Target, a nonstructural protein from Microviridae sp. (possibly just one domain of it): MDTWLNQTKGSKMKKLYTVYDRKAQQYAPPFTEISDGTAIRAMQDVMKNADHPFSSYPEDYELISLADFDEQTGEIVVQKPLQVITMITLKGE

Starting antibody Fv, numbered sequentially along each chain: VH: EVQLQQSGTVLARPGTSVKMSCKASGYTFTDYAMHWVKQRPGQGLEWIGSIDPDDGETNYKQKFKGKAKLTAVTSASTAYMEVNSLTNEDSAVYYCTRPLYTRIPGYWGQGTLVTVSA VL: DIQMTQTTSSLSASLGDRVTIGCRASQDLHDDTNWYQQKPDGAVRLLIYYDMLLASGVPSRFSGSGSGTHFSLTISNLEQEDIGTYFCHQSESSLSTFGSGTKLEIK

Backbone model:
């Protein structure tokens, strides 16, 4: 089957993410995760600290997908910044 | 509220084509891809393809390349799917669906039943 | 393609039961499994996304679990309105796929 997998090469591909701060109108330094799901879990882990800004002001923060990243070749396939989820949704509001 | 309203039931003859519609409301039509899903009677859900209504870019599952054609008319907030060269295997309910955010179908149309018979 | 397999095609249970519907992926998934309900009239809605997040308006008696290649949807305290067919789905790859479905009937 001809699939879109040729763009993201195998199970070792990573994705680049960031968090957008709506009040500051600024993107944080990017980080990598293997999938949207693991990026979301990373945000949930950060939010276990009730004093963290994502927990205190969840309406201000959005998890954003930026690119696919091949850790073996160093290739980055850039995409439009795409919202994965908001911190308000993760907090259960 | 997000709503996807699909066109009505189609009774078609083998060898003809059908074009069905999915009219979107409650959001900015060009902000999200529209996906199409096939379900044969008594069977599961099968992804057909998607269209980005902003630039018309399409993606198809391999078995549907050349069989289905996806288009969108942004001024009407409507996505379309045309299925050509109809056979009994094309008798199915066809759904349009919009992602919740980017990759997960979250909003679904009511489905369009297509029945192909002689 | 990542294939999603639901080996149980049909399941009968009584009101109030705890029901678990299973799903197996053809390769490891990383928190990208979703669950859908199709009502008898054909209406489809998202229940669970990213393995365990509850979609808006979905009762808390629905929950998702699993990791790697094995996933499940659990309905605690089964109600009449839960009649329908349940599909697992993966959104990890760009070509997302659905399981074959498990029809839930109430005795």
């Amino acid at each position: 089957m001809d699939t879109w997998l040729n763009q993201t090469k195998g199970s070792k591909m990573k994705k680049l993410y960031t968090v957008y701060d709506r009040k500051a109108q600024q993107y944080a330094p990017p980080f990598t995760e293997i999938s949207d799901g693991t990026a979301i879990r990373a945000m949930q882990d950060v939010m276990k600290n009730a004093d963290h800004p994502f927990s205190s002001y969840p309406e201000d923060y959005e998890l954003i997908s930026l690119a696919d990243f091949d850790e073996q070749t160093g290739e980055i396939v850039v995409q439009k910044p795409l919202q994965v989820i908001t911190m308000i949704t993760l907090k259960g509001e | 509220e997000v709503q996807l309203q699909q066109s009505g039931t189609v009774l078609a003859r083998p060898g003809t084509s059908v074009k069905m519609s999915c009219k979107a409301s409650g959001y900015t039509f060009t902000d999200y891809a529209m996906h199409w899903v096939k379900q044969r009677p008594g069977q599961g859900l099968e992804w057909i393809g998607s269209i980005d209504p902003d630039d018309g870019e399409t993606n198809y599952k391999q078995k549907f390349k050349g069989k289905a054609k996806l288009t969108a008319v942004t001024s009407a907030s409507t996505a379309y799917m045309e299925v050509n060269s109809l056979t009994n295997e094309d008798s199915a309910v066809y759904y349009c669906t919009r992602p919740l955010y980017t990759r997960i179908p979250g909003y679904w149309g009511q489905g369009t039943l297509v029945t192909v018979s002689a | 393609d990542i294939q999603m397999t639901q080996t149980t095609s049909s399941l009968s249970a009584s009101l109030g039961d705890r029901v678990t519907i299973g799903c197996r992926a053809s390769q490891d998934l990383h928190d990208d499994t979703n669950w859908y309900q199709q009502k008898p009239d054909g209406a489809v809605r998202l229940l669970i996304y990213y393995d365990m997040l509850l979609a808006s308006g979905v009762p808390s008696r629905f929950s998702g679990s699993g990791s790697g290649t094995h996933f499940s949807l659990t309905i605690s305290n089964l109600e009449q309105e839960d009649i329908g067919t349940y599909f697992c789905h993966q959104s990890e790859s760009s070509l997302s796929t659905f399981g074959s479905g498990t029809k839930l009937e109430i005795k």

The site spanned the target's Ile34–Arg41 loop and helix and its Leu82–Ile85 strand. The light-chain CDR-L1 met the first stretch, the heavy-chain CDR-H3 lay along the second, and light-chain Tyr50 touched both. All structures and binding effects here came from computation, and none was measured. Each variant was built on, and compared with, the best design up to then, called the parent.

## Variant 1

With heavy-chain Asp54Gln and light-chain His30Tyr/Asp32Tyr/Met52Phe, interaction with the target was predicted to be strongly disfavoured. In the parent, Asp54 formed a salt bridge with target Lys80, His30 rested against target Ile34, Asp32 hydrogen-bonded to the target Gly37 backbone, and Met52 grazed target Gln44. The variant had no reliable placement, so the loss could not be pinned on any one edit.

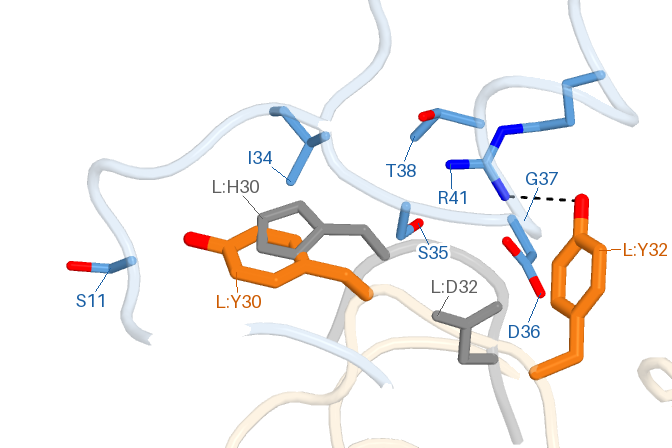
Light-chain His30Tyr/Asp32Tyr near target Ile34–Thr38 and Arg41, with old side chains gray, new ones orange and target residues blue. In every panel, a dashed line is a polar contact in that particular model; the text counts only contacts that most of the models share.

## Variant 2

In the light-chain His30Leu variant, the binder's modelled hold was much weaker. Besides touching target Ile34, this CDR-L1 histidine made a backbone hydrogen bond with target Ser35. Leucine might seem a natural neighbour for isoleucine, but no dependable complex emerged. The flat, polar ring probably suited this loop better than a branched hydrocarbon.

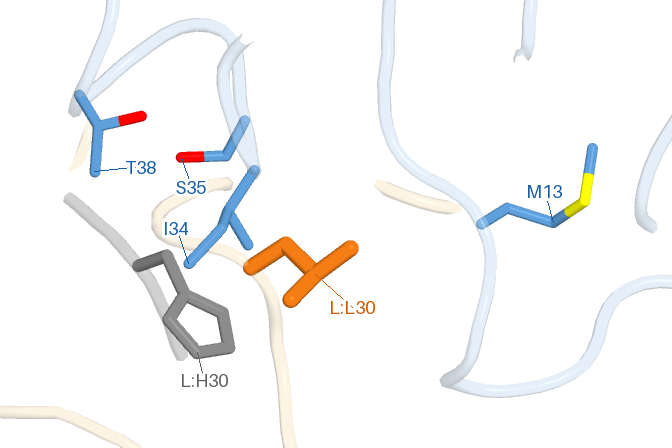
Light-chain His30Leu beside target Ile34, Ser35 and Thr38.

## Variant 3

As a result of light-chain Ser94Val, predicted affinity dropped sharply. This CDR-L3 serine had no lasting target contact, and the valine variant could not be placed with confidence. The contacts did not explain the loss.

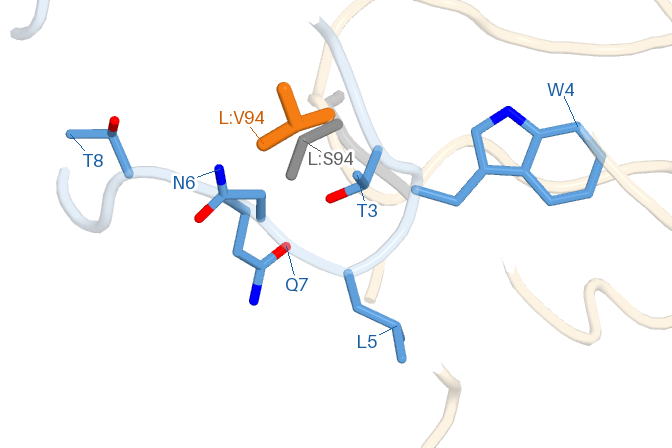
Light-chain Ser94Val with target Thr3–Thr8.

## Variant 4

Given heavy-chain Tyr101Leu, the binder was expected to bind far worse. In CDR-H3, Tyr101 lay across target Gln83, Val84 and Ile85 and hydrogen-bonded to target Thr89. Leucine has neither the broad ring nor the hydroxyl, which may be why no convincing binding arrangement remained.

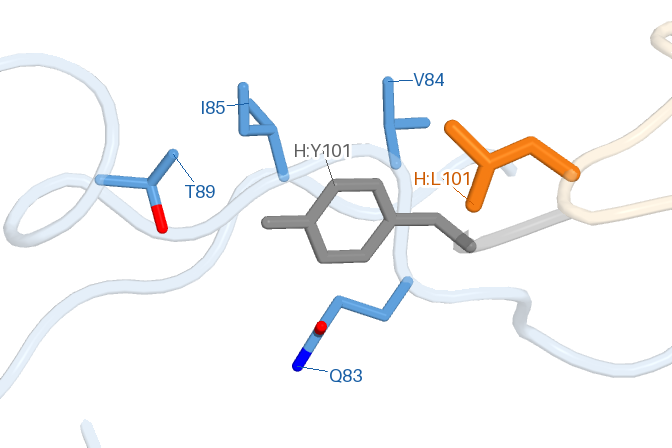
Heavy-chain Tyr101Leu at target Gln83, Val84, Ile85 and Thr89.

## Variant 5

As for heavy-chain Tyr101Met, it was predicted to bind much more loosely. Methionine is longer and more flexible than leucine, yet it also left the complex uncertain. Together, the two edits suggested that the target strand and Thr89 needed more than hydrophobic bulk, although they did not separate the ring's contribution from the hydroxyl's.

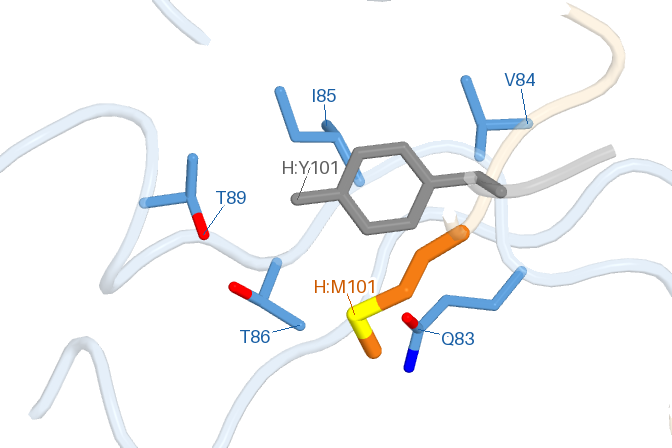
Heavy-chain Tyr101Met at target Gln83–Thr86 and Thr89.

## Variant 6

Under light-chain His30Leu/Met52His/Leu53Thr/Ser94Thr, the computed interaction was heavily disfavoured. The edits replaced the histidine at target Ile34, the methionine near target Gln44, a leucine touching target Leu90 and an unengaged serine. No trustworthy complex resulted. His30Leu had done as much alone, so little could be learned about the other three.

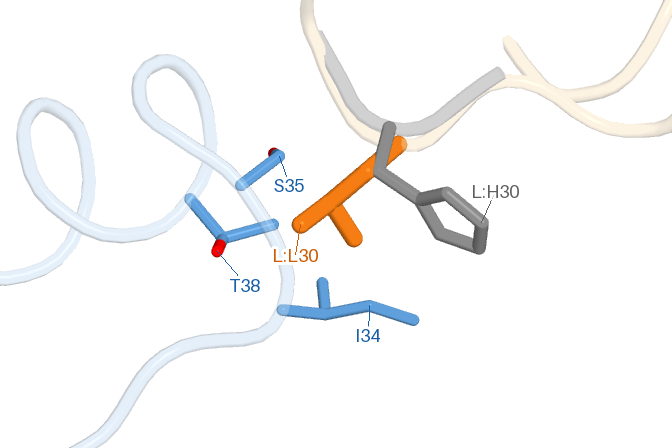
Light-chain His30Leu near target Ile34, Ser35 and Thr38, with the variant laid onto the earlier design's pose.

## Variant 7

In the heavy-chain Thr102Ala variant, the predicted hold was much stronger, and it became the parent. Threonine had leaned on target Leu82, whereas alanine made a backbone-to-backbone hydrogen bond with target Gln83. The smaller side chain plausibly let CDR-H3 approach the strand closely enough to pair with it.

Heavy-chain Arg103 traded its salt bridge with target Asp36 for a hydrogen bond to target Gln79 and contact with Leu82, and heavy-chain Asp52 gained a salt bridge with target Lys80. In the light chain, Tyr50 lost its hydrogen bond to target Asp36, and Leu53 left target Leu90.

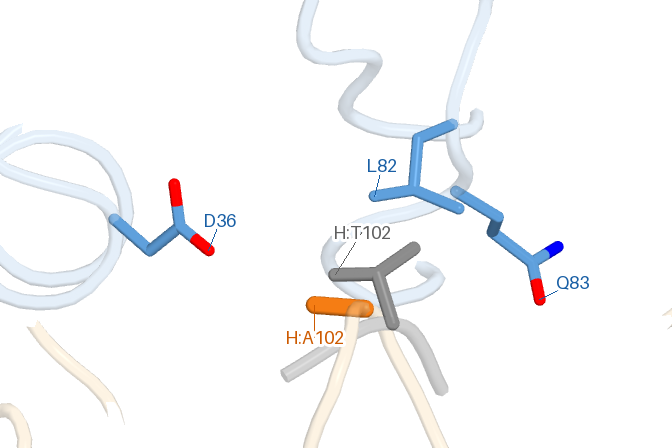
Heavy-chain Thr102Ala with target Asp36, Leu82 and Gln83.

## Variant 8

With light-chain Glu92Phe, computed affinity increased, and the edit was carried forward. Like the glutamate, this CDR-L3 phenylalanine sat against target Ser35, and it added a backbone hydrogen bond with target Lys15. An uncharged ring may have been easier to bury against this loop than a carboxylate.

Light-chain Tyr50 regained its bond to target Asp36, and heavy-chain Arg103 no longer crowded the similarly charged Lys15. The predicted gain came despite light-chain Asp32 now lying near the negative Asp36.

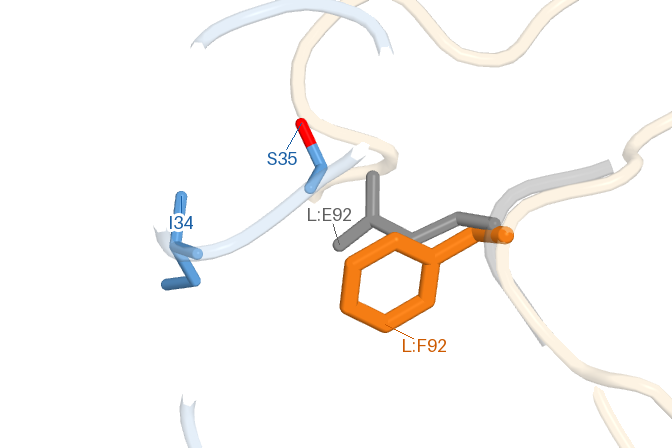
Light-chain Glu92Phe beside target Ile34 and Ser35.

## Variant 9

Given light-chain Asp32Gly/Tyr50Phe/Ser93Gly/Ser94Asn, the binder was expected to bind far worse. Asp32 had bonded to the target Gly37 backbone and Tyr50 to target Asp36 and the Val84 backbone, while neither serine had a stable contact. The variant found no reliable position. Losing polar anchors while loosening two loops with glycine could have been responsible, but the effects were not separable.

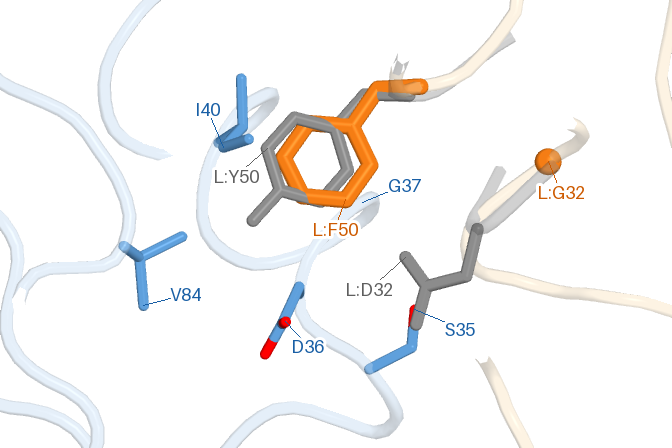
Light-chain Tyr50Phe/Asp32Gly near target Asp36, Gly37, Ile40 and Val84.

## Variant 10

Light-chain Ser94Gly was predicted to bind more loosely than the parent. Neither serine nor glycine consistently touched the target, so any effect was probably indirect. Light-chain Tyr50 lost its bond to the target Val84 backbone. Heavy-chain Arg103 gave up target Leu82 to heavy-chain Ala102 and returned to its salt bridge with target Asp36, close to the positive target Lys15.

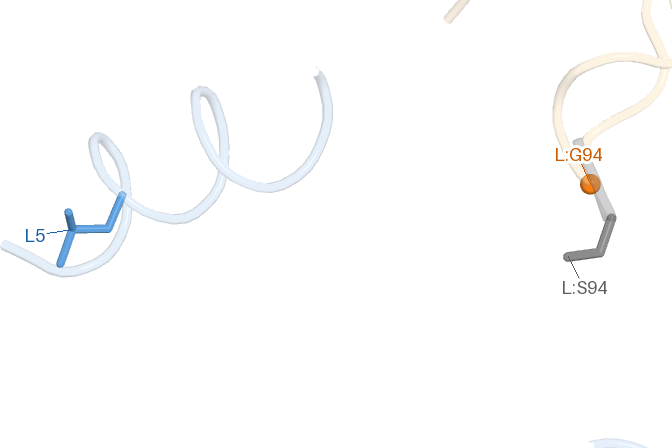
Light-chain Ser94Gly with target Leu5.

## Variant 11

Under light-chain Tyr50Phe alone, the modelled interaction was disfavoured. The CDR-L2 ring still covered target Asp36, Ile40 and Val84 and also touched Gly37, but without the hydroxyl both hydrogen bonds were gone. Heavy-chain Tyr101 lost its packing along target Gln83–Ile85, which new contacts from heavy-chain Ala102 and light-chain Tyr49 apparently did not offset. The hydroxyl seemed to help seat both chains.

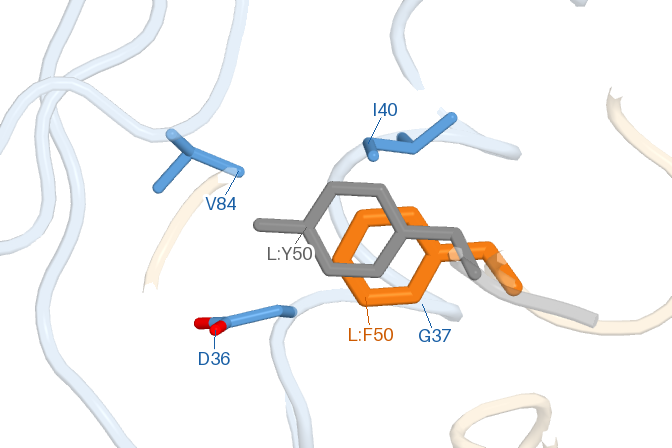
Light-chain Tyr50Phe among target Asp36, Gly37, Ile40 and Val84.

## Variant 12

In the light-chain Asp31Tyr/Ser91Thr/Ser94Lys/Ser96Gln variant, the predicted hold was stronger, and all four edits entered the parent. Asp31 had touched target Gly37 and formed a salt bridge with target Arg41. Tyrosine gave up that bridge but spread across Gly37, Thr38 and Arg41, where the lack of a side chain on glycine leaves room for a ring.

Lys94 reached a new partner, forming a salt bridge with target Asp68, while positions 91 and 96 remained unengaged. The ring and the new charge pair were both plausible contributors, but neither was tested alone.

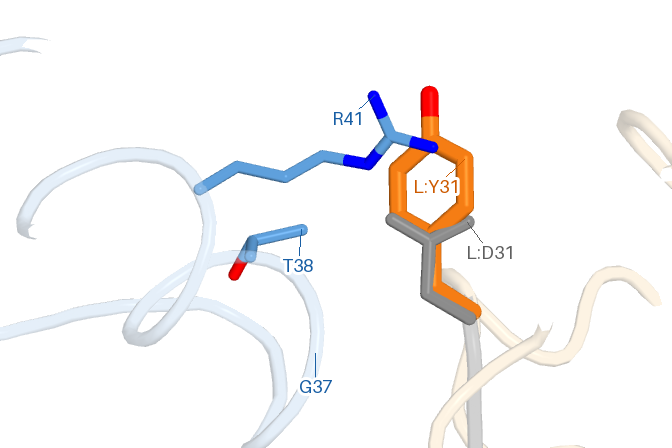
Light-chain Asp31Tyr against target Gly37, Thr38 and Arg41.

## Variant 13

After heavy-chain Asp52Asn, predicted affinity held about level, and the parent was retained. The CDR-H2 salt bridge with target Lys80 dwindled to a glancing contact. Heavy-chain Asp54 still paired with that lysine, so the second carboxylate may have been dispensable.

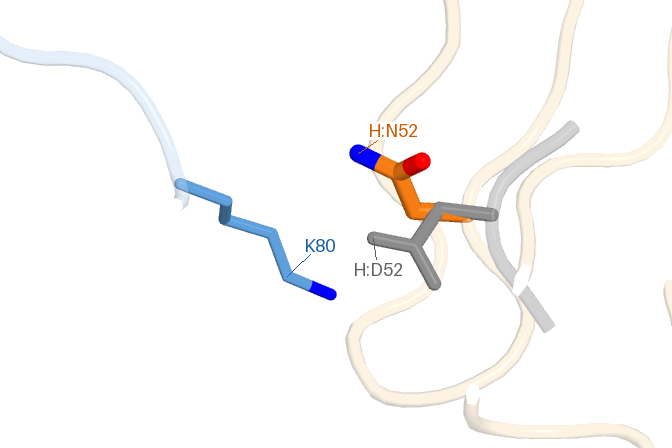
Heavy-chain Asp52Asn beside target Lys80.

## Variant 14

Given heavy-chain Ala33Ser, the binder was expected to bind much as before, and the edit was not kept. Neither residue at this CDR-H1 position had a persistent target contact. Light-chain Leu53 stopped touching target Glu93, at no evident cost.

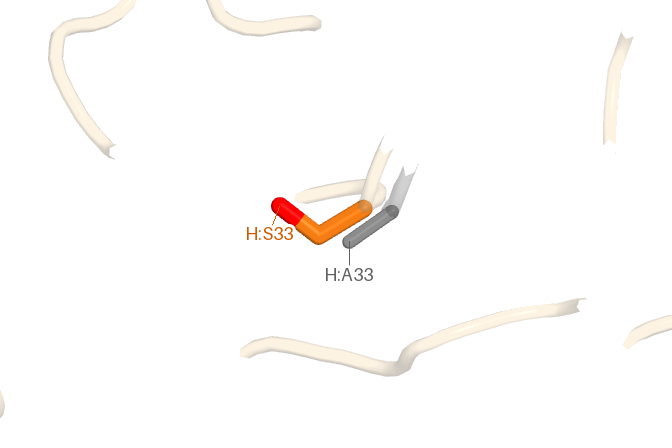
Heavy-chain Ala33Ser, with no target residue near enough to be drawn.

## Variant 15

Light-chain Tyr50Leu was predicted to bind much more loosely. Leucine touched target Asp36 and Ile40 but lost Val84 and both hydrogen bonds. Heavy-chain Tyr101 again lost its packing along the strand, even as heavy-chain Ala102 met target Val84 and light-chain Leu53 met target Ile40. The drop was larger than with phenylalanine on the earlier parent, suggesting that the ring mattered as well as the hydroxyl.

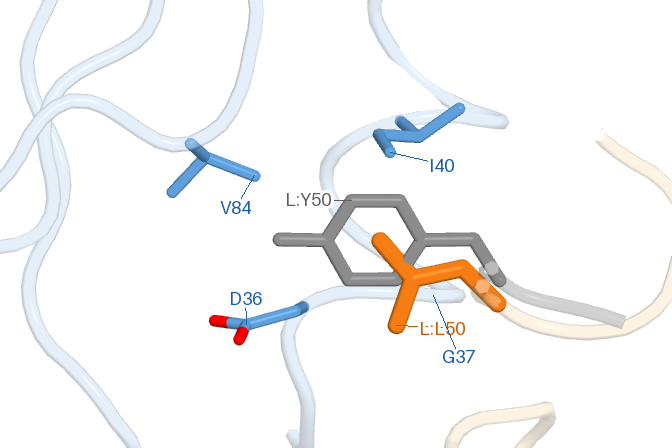
Light-chain Tyr50Leu among target Asp36, Gly37, Ile40 and Val84.

## The resulting design

The best design was variant 12, which carried heavy-chain Thr102Ala and light-chain Asp31Tyr/Ser91Thr/Glu92Phe/Ser94Lys/Ser96Gln. It was predicted to bind far better than the start, with a confidently modelled interface.

Its sequence: VH: EVQLQQSGTVLARPGTSVKMSCKASGYTFTDYAMHWVKQRPGQGLEWIGSIDPDDGETNYKQKFKGKAKLTAVTSASTAYMEVNSLTNEDSAVYYCTRPLYARIPGYWGQGTLVTVSA VL: DIQMTQTTSSLSASLGDRVTIGCRASQDLHYDTNWYQQKPDGAVRLLIYYDMLLASGVPSRFSGSGSGTHFSLTISNLEQEDIGTYFCHQTFSKLQTFGSGTKLEIK

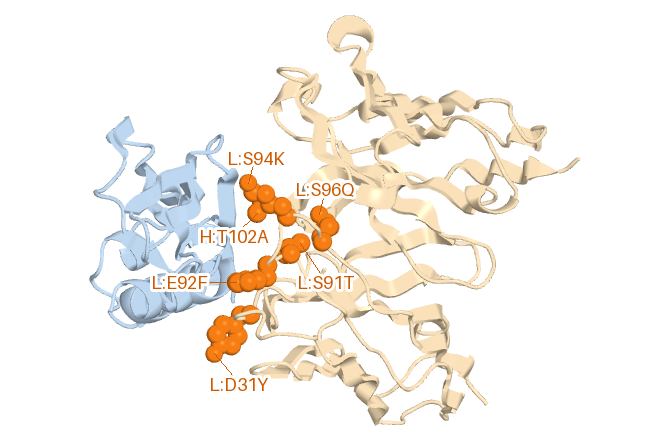
The whole final complex, with the target pale blue, the binder pale orange and side chains that differ from the start as orange spheres.

## What this target wanted

The predictions favoured two tyrosines as anchors: heavy-chain Tyr101 along target Gln83–Ile85, bonded to Thr89, and light-chain Tyr50 between target Asp36, Ile40 and Val84. They also favoured a small residue at heavy-chain 102, whose backbone paired with target Gln83, and histidine at light-chain 30 and phenylalanine at 92 against target Ile34 and Ser35. Light-chain Tyr31 on the target helix and Lys94 facing target Asp68 were supported only as part of a group. One heavy-chain carboxylate, Asp54, appeared enough for target Lys80.

The predictions argued against aliphatic replacements for either anchor tyrosine or for light-chain His30, against removing the light-chain Tyr50 hydroxyl, and against valine or glycine at light-chain 94, even though the original serine there had no steady hold on the target.